User: The target is the IS66 family insertion sequence element accessory protein TnpB.

Target sequence: MILSSAIRAYVYAEAVDMRKSIDALGQIVAMSMGLNPLSGHVFVFIARRRDKAKLLVWDRHGFWVLYKRLERGRFADPARLAGNGIAMSELVAWLDGIDLSRVKRLPAVTASMVA

Starting nanobody, numbered sequentially: EVQLVESGGGLVQAGDSLRLSCTASGRTSSISGMAWFRQAPGKEREFVSVILLKGGFTDYADSVRGRFSISADSAKNTVYLQMNSLKPEDTAVYYCAVGTDISAPPIRSLSSYDHWGQGTQVTVSS

Folding the sequences together gives this model.
């Protein structure tokens, strides 16, 4: 069994003003991250004080924004998460306040095409 | 299957403008983005610009940002590349490309585009 698409989370490394519109966030994905905001993957934006996060996701019909504000504490520094994307399980852990830099992950195994 | 036809290339002088167009036909309902790439003699094909048809998001290579502008007319299945302030280094064959796999997130990569036009020559003399 090969998963035809695994949803990943792509974290934008720079702080973002949480007042930015869906269109402005999507343009950051395209122009600054070089990624497709319509891909169905999750794009994560963090406020400067790391007390707020917005998750931008396209479904077949439009954009959703999931907006979380911490009433106490701060999310762990997102700069370590920027890059090739993270698994959704890692995103959920990070949103729960877990510092992913202290977590050991199983190694990824790339399946090859076999005729 | 999607067919792409480019037009609008030609010979111009530095500082001039050109407008390229690319019209898609066939199974166009699956097109998520339309892009321009270019290939100068002896060089690899390089990203120029893209427009994502839903939402109108755009991106440009740094070498053309501020001079080139991409737009689309979805009623005509056509994308345009307005090329202003042309320079001799803009000389290349310009290719239209479409991407139909919206799960492929990199928009500047050749591998994100699965259908290509034949190309149109743009030559900028000094």
């Amino acid at each position: 069994m090969i998963l035809s698409s695994a949803i990943r989370a792509y974290v934008y490394a720079e702080a973002v003003d949480m007042r930015k519109s869906i269109d402005a966030l999507g343009q950051i994905v395209a122009m600054s991250m070089g990624l497709n905001p319509l891909s169905g993957h999750v794009f994560v934006f963090i406020a400067r004080r790391r007390d707020k996060a917005k998750l931008l996701v396209w479904d077949r019909h439009g954009f959703w924004v999931l907006y979380k504000r911490l009433e106490r504490g701060r999310f762990a520094d997102p700069a370590r998460l920027a890059g090739n994307g993270i698994a959704m399980s890692e995103l959920v852990a990070w949103l729960d306040g877990i510092d992913l830099s202290r977590v050991k992950r199983l190694p990824a195994v790339t399946a090859s095409m076999v005729a | 299957e999607v067919q792409l036809v480019e037009s609008g290339g030609g010979l111009v002088q530095a500082g001039d403008s050109l407008r390229l167009s690319c019209t898609a036909s066939g199974r166009t309902s699956s097109i998520s983005g339309m892009a321009w790439f270019r290939q100068a003699p002896g060089k690899e094909r390089e990203f120029v610009s893209v427009i994502l048809l839903k939402g109108g998001f755009t991106d440009y290579a740094d070498s053309v940002r501020g001079r080139f502008s991409i737009s689309a007319d979805s009623a005509k299945n056509t994308v345009y590349l307005q090329m202003n302030s042309l320079k001799p280094e803009d000389t290349a064959v310009y290719y239209c490309a479409v991407g139909t796999d919206i799960s492929a997130p990199p928009i500047r990569s050749l591998s994100s585009y699965d259908h290509w036009g034949q190309g149109t020559q743009v030559t900028v003399s000094s």

Expert: The binding effects described here are model predictions, so experiments might show otherwise.

User: Does P105S in the binder's CDR3 improve binding?

Expert: No, it is a predicted regression. P105 rests against target L35 and H41, and its backbone hydrogen-bonds to that of target N36. With serine, the binder has no reliable placement, perhaps because a small polar side chain cannot replace the ring's nonpolar contact.

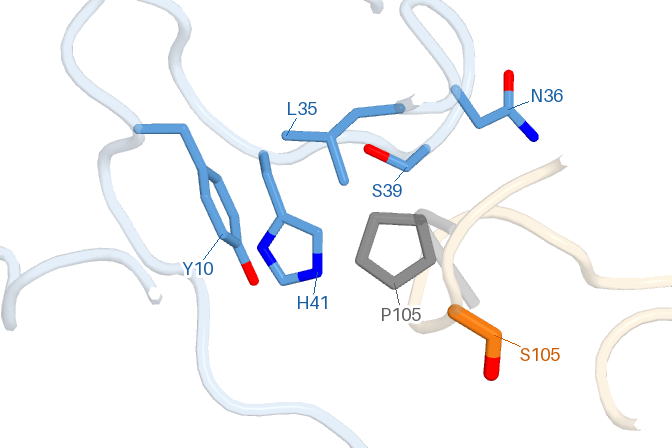
P105S overlaid on the earlier pose, with the old side chain gray, the new one orange, and target Y10, L35, N36, S39 and H41 blue. These views use one predicted model apiece and draw its polar contacts as dashes; the description keeps to bonds found in a majority of the models.

User: True or false: K54W+R108W changes binding very little.

Expert: False; predicted binding deteriorates. K54 in CDR2 lies against target W58, while R108 in CDR3 contacts target G34 and hydrogen-bonds to the backbone of M31. With two bulky tryptophans, the pose becomes uncertain, and either could be responsible.

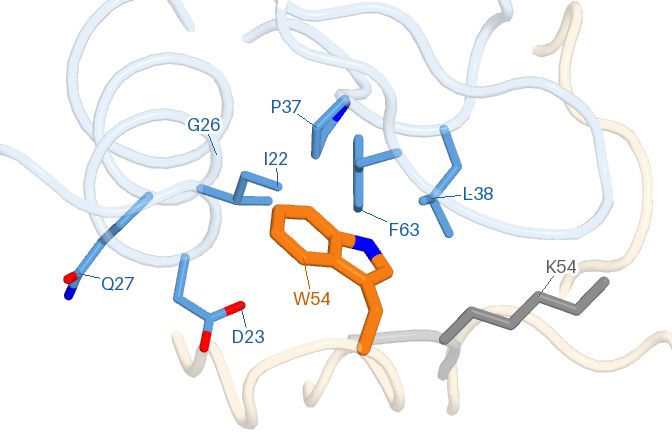
K54W, shown with target residues including D23, Q27, P37, L38 and F63.

User: If we swap in A104T, does the binder hold on any differently?

Expert: Not really; the modelled hold is about the same. Alanine and threonine at this CDR3 position both just graze target N36, so the extra atoms seem to find little to do. A104 stays.

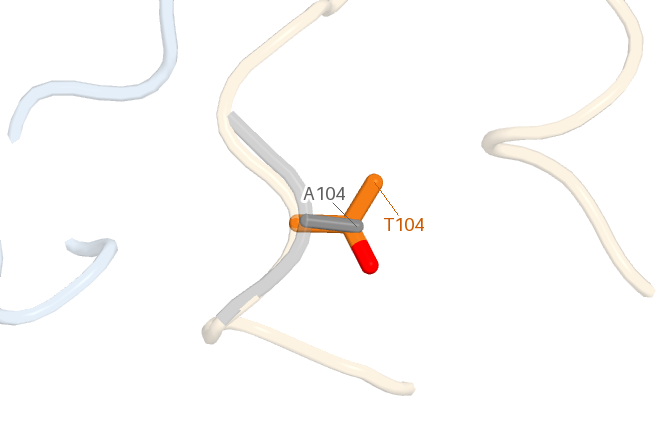
A104T, with no target residue near enough to draw.

User: Is P105E an improvement?

Expert: No, binding is predicted to weaken. Proline's contacts with target L35, N36 and H41 give way to an unsettled pose. Glutamate may pay a penalty for taking its charge out of water beside the leucine.

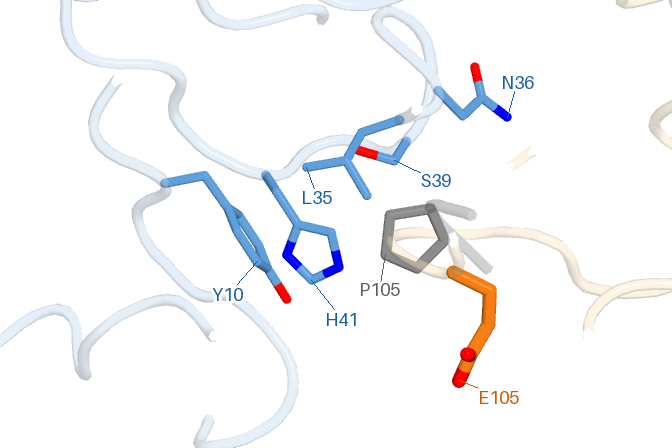
P105E beside target Y10, L35, N36, S39 and H41.

User: True or false: A104S makes little difference to binding.

Expert: False; computed binding improves, and A104S is carried forward. Serine adds a small hydroxyl group, yet only brushes target N36, as alanine does. The contacts do not explain the gain.

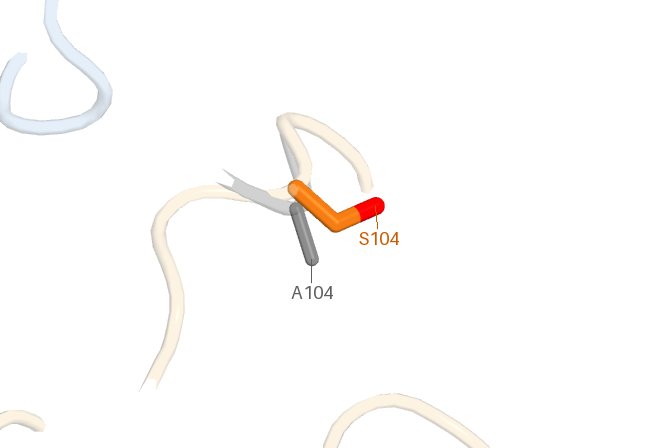
A104S, with no target residue within drawing range.

User: Does F57Y+I107K alter the binder's grip?

Expert: Yes, it is predicted to lose much of its hold. F57 in CDR2 nestles among target D23, G26, Q27, P37 and F63. I107 in CDR3 meets target A30, G34, L35 and N36, with a backbone-to-backbone hydrogen bond to G34. The variant has no dependable pose. A hydroxyl and a charge may suit these close-packed sites poorly, but their effects cannot be separated.

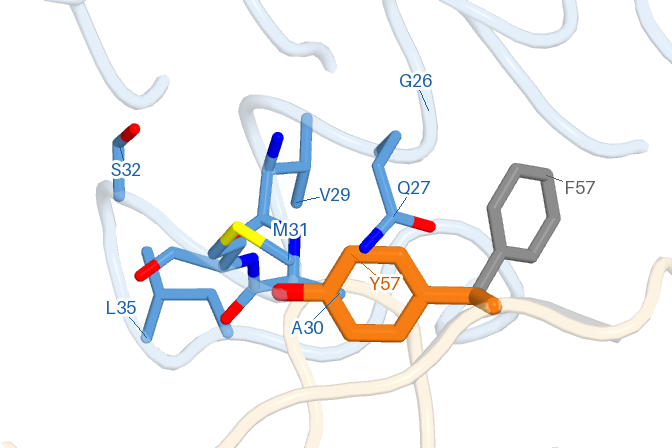
F57Y overlaid on the earlier pose, near target residues including G26, Q27, A30 and M31.

User: Does K54Y improve on the best design so far?

Expert: No; predicted binding is neither better nor worse. Tyrosine keeps lysine's contact with target W58 and also reaches L38. Touching more hydrophobic surface brings no evident benefit here, so the binder keeps K54.

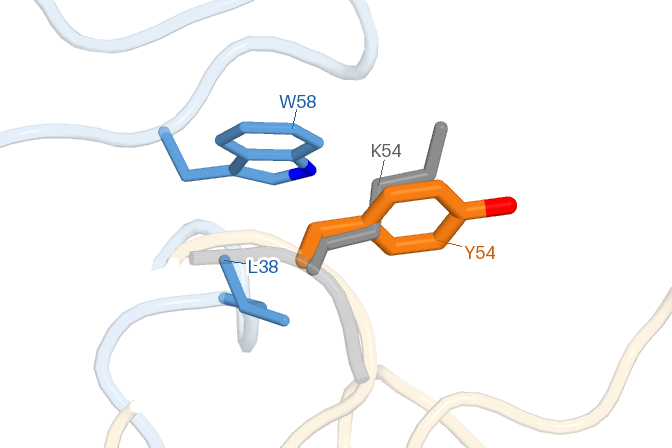
K54Y beside target L38 and W58.

User: True or false: L52P leaves binding much as it is.

Expert: False; modelled binding deteriorates sharply. L52 in CDR2 sits against target N36 and P37, whereas the proline variant cannot be placed with confidence. Proline has less reach and no backbone NH, so it may both remove packing and distort the loop.

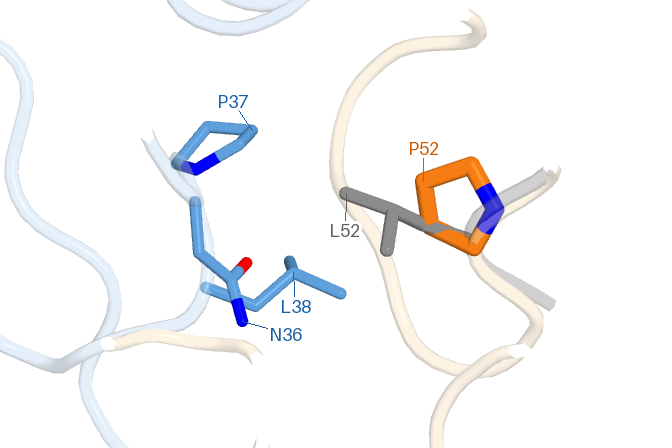
L52P overlaid on the earlier pose, with target N36, P37 and L38.

User: With P105T, does the binder hold on differently?

Expert: Yes, its expected hold is far weaker. In the best design so far, P105 touches target Y10 and H41 and keeps its backbone bond to N36. Threonine leaves no convincing pose. After serine and glutamate, this suggests that polar side chains fit poorly against these target rings.

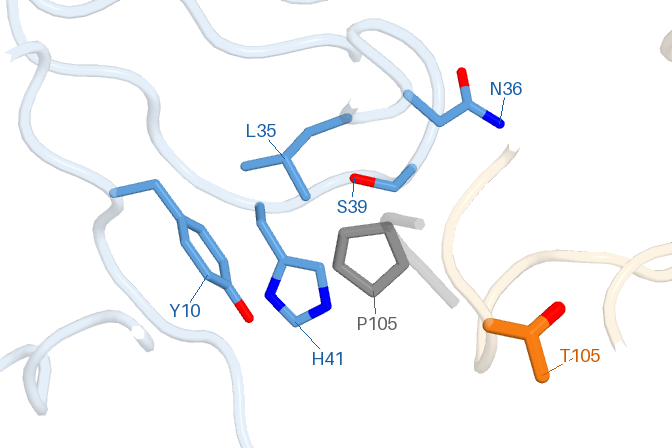
P105T overlaid on the earlier pose, with target Y10, L35, N36, S39 and H41.

User: Does I107Q represent an improvement?

Expert: No, a large predicted regression. Isoleucine covers target A30 and the loop from G34 to N36, while glutamine leaves the binding arrangement unresolved. Its flexible, polar side chain probably cannot supply the nonpolar packing that accompanies the backbone bond to target G34.

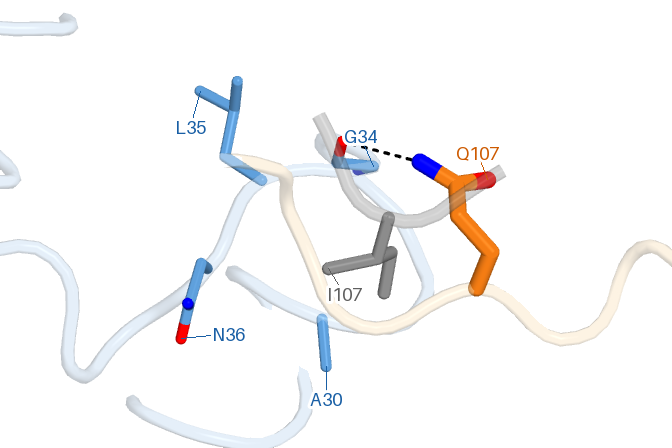
I107Q beside target A30, G34, L35 and N36.

User: True or false: F57A+S103G has little effect on binding.

Expert: False; computed binding falls steeply, and no clear pose remains. Alanine removes the ring that bridges the target helix around Q27 to P37 and F63. S103 in CDR3 only skims target S39 and H41, though glycine could loosen the loop. The lost ring is the likelier cause, but this step does not isolate it.

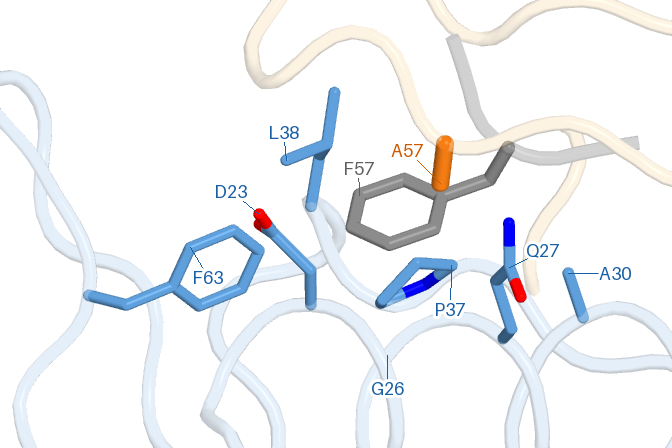
F57A among target residues including D23, G26, Q27, P37 and F63.

User: If we swap in T58Y, does the hold change?

Expert: Yes, the binder is predicted to hold on better, and T58Y is kept. In CDR2, T58 hydrogen-bonds to target Q27 through both backbone and side chain. Tyrosine preserves the backbone bond and trades the other for packing against Q27. A broad ring may be worth more here than a hydrogen bond that competes with water.

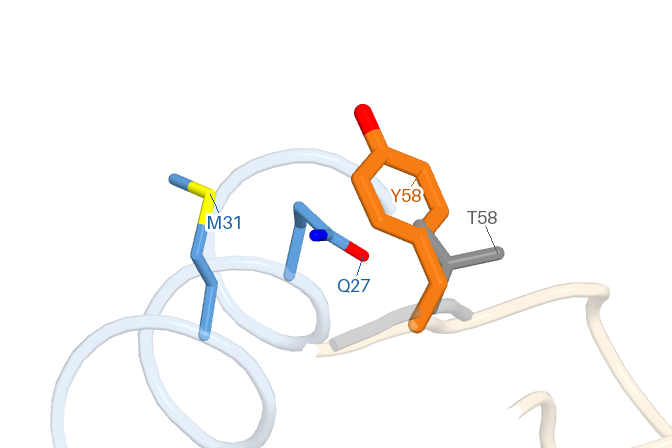
T58Y beside target Q27 and M31.

User: Does S104F make for better binding?

Expert: No, the prediction is a regression, so S104 stays. Serine lightly touches target N36 and S39, while phenylalanine only grazes N36. The large hydrophobic ring seems to find nowhere to bury itself, though such faint contacts explain little.

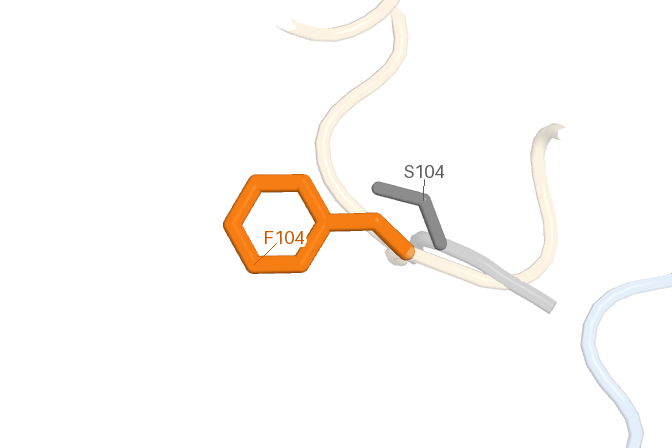
S104F, with no target residue close enough to show.

User: True or false: F57I hardly changes binding.

Expert: False; predicted binding is far worse. Phenylalanine's fit among target D23, G26, Q27, P37 and F63 gives way to an uncertain placement. Hydrophobicity alone appears insufficient, and the site probably needs the ring's reach and flat shape.

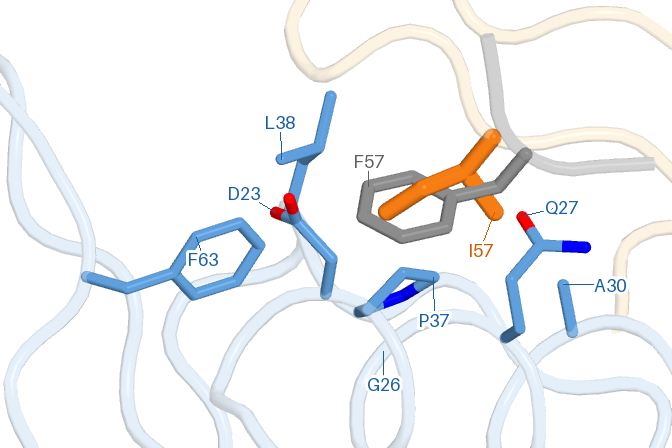
F57I among target residues including D23, G26, Q27, P37 and F63.

User: Does the binder grip any differently with Y58T+P105L?

Expert: Yes, its modelled grip is much weaker, with no trustworthy pose. Y58T gives up the ring that lies against target Q27, and leucine replaces the proline next to target Y10 and H41. The reversal undoes an earlier gain and leucine may fit badly, so the loss cannot be assigned to one substitution.

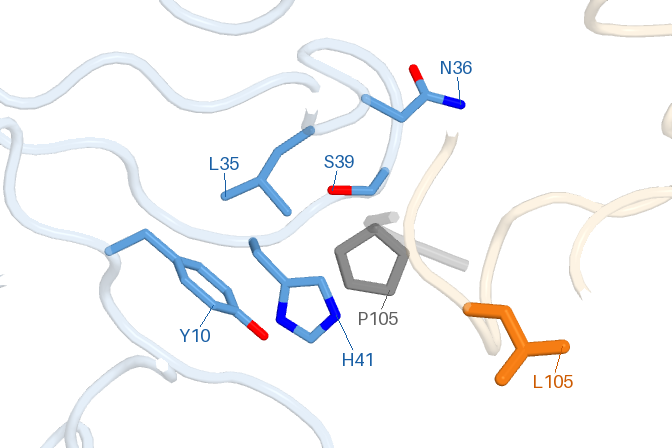
P105L overlaid on the earlier pose, with target Y10, L35, N36, S39 and H41.

User: Is S32F+P105I an improvement on the best design so far?

Expert: Yes, a predicted improvement, and both substitutions are carried forward. In the binder's CDR1, S32 has no steady target contact, and F32 just brushes target N36. I105 retains proline's contacts with target Y10 and H41 and its backbone bond to N36, while adding L35. Elsewhere, binder S104 gains a backbone hydrogen bond to target N36, and binder L52 exchanges target N36 for L38. Isoleucine's branched, nonpolar shape may suit this patch, but neither substitution is tested alone.

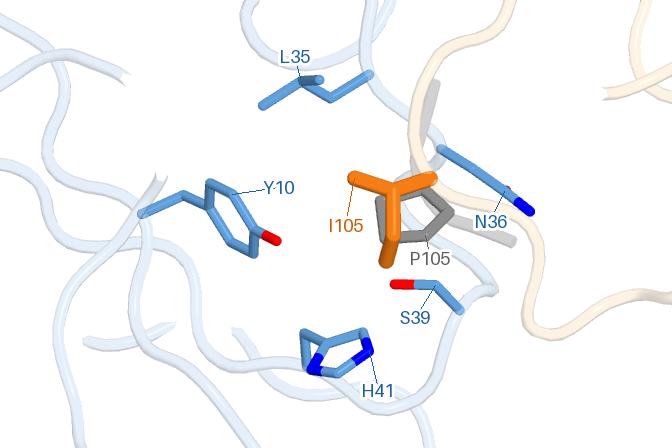
P105I beside target Y10, L35, N36, S39 and H41.

User: True or false: D59S changes binding very little.

Expert: False; predicted binding improves, and D59S is kept. D59 in CDR2 presses against target A30 and M31. Serine still touches M31 and hydrogen-bonds to the backbone of A30, while binder framework residues Y60 and R65 now meet target M31 too. A smaller, uncharged side chain plausibly lets the binder settle against this nonpolar stretch of helix.

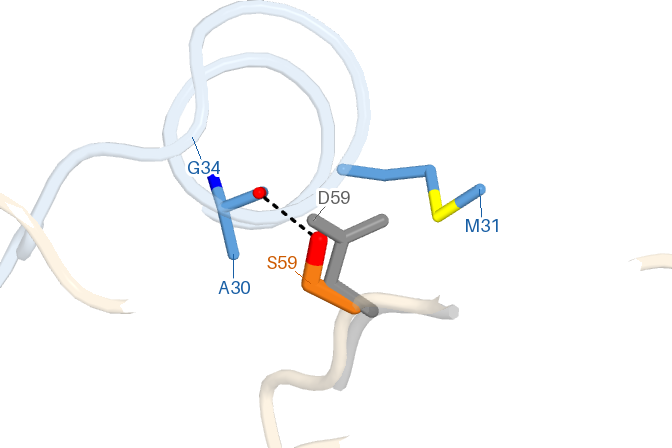
D59S beside target A30, M31 and G34.

User: Which design is best overall?

Expert: The one carrying S32F+T58Y+D59S+A104S+P105I. It is predicted to bind far better than the starting nanobody, with a confidently modelled interface.

Final sequence: EVQLVESGGGLVQAGDSLRLSCTASGRTSSIFGMAWFRQAPGKEREFVSVILLKGGFYSYADSVRGRFSISADSAKNTVYLQMNSLKPEDTAVYYCAVGTDISSIPIRSLSSYDHWGQGTQVTVSS

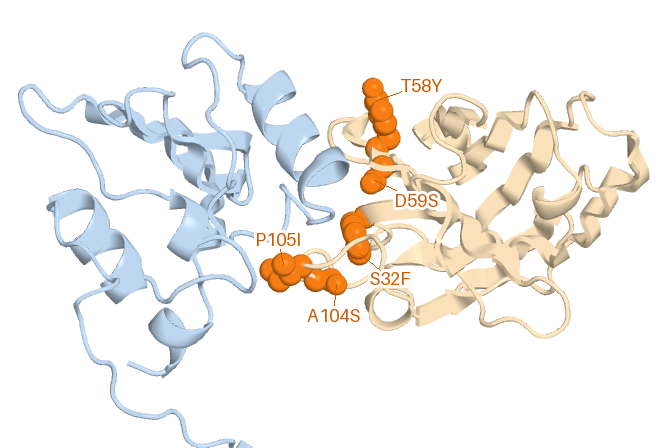
The whole final complex, with the target pale blue, the binder pale orange and the side chains that differ from the start as orange spheres.

User: What does this target want from a binder?

Expert: The predictions favor closely fitted nonpolar side chains supported by backbone hydrogen bonds. In CDR2, that means the flat ring of F57 between the target helix and target P37 and F63, with binder L52 against target P37 and L38. Binder Y58 lies on target Q27, and a small, neutral S59 sits beside target A30 and M31.

In CDR3, the backbones of I102, S104 and I105 bond to target N36, and that of I107 bonds to target G34, while binder R108 bonds to the backbone of target M31. The favored side chains are serine at 104, isoleucine at 107, and either proline or isoleucine at 105, the latter seen only alongside binder F32.

The predictions argue against polar or charged side chains at binder positions 105 and 107, proline at 52, a bulky ring at 104, and losing the phenylalanine at 57. Shape appears to matter as well as chemistry, so one hydrophobic residue should not be assumed to stand in for another.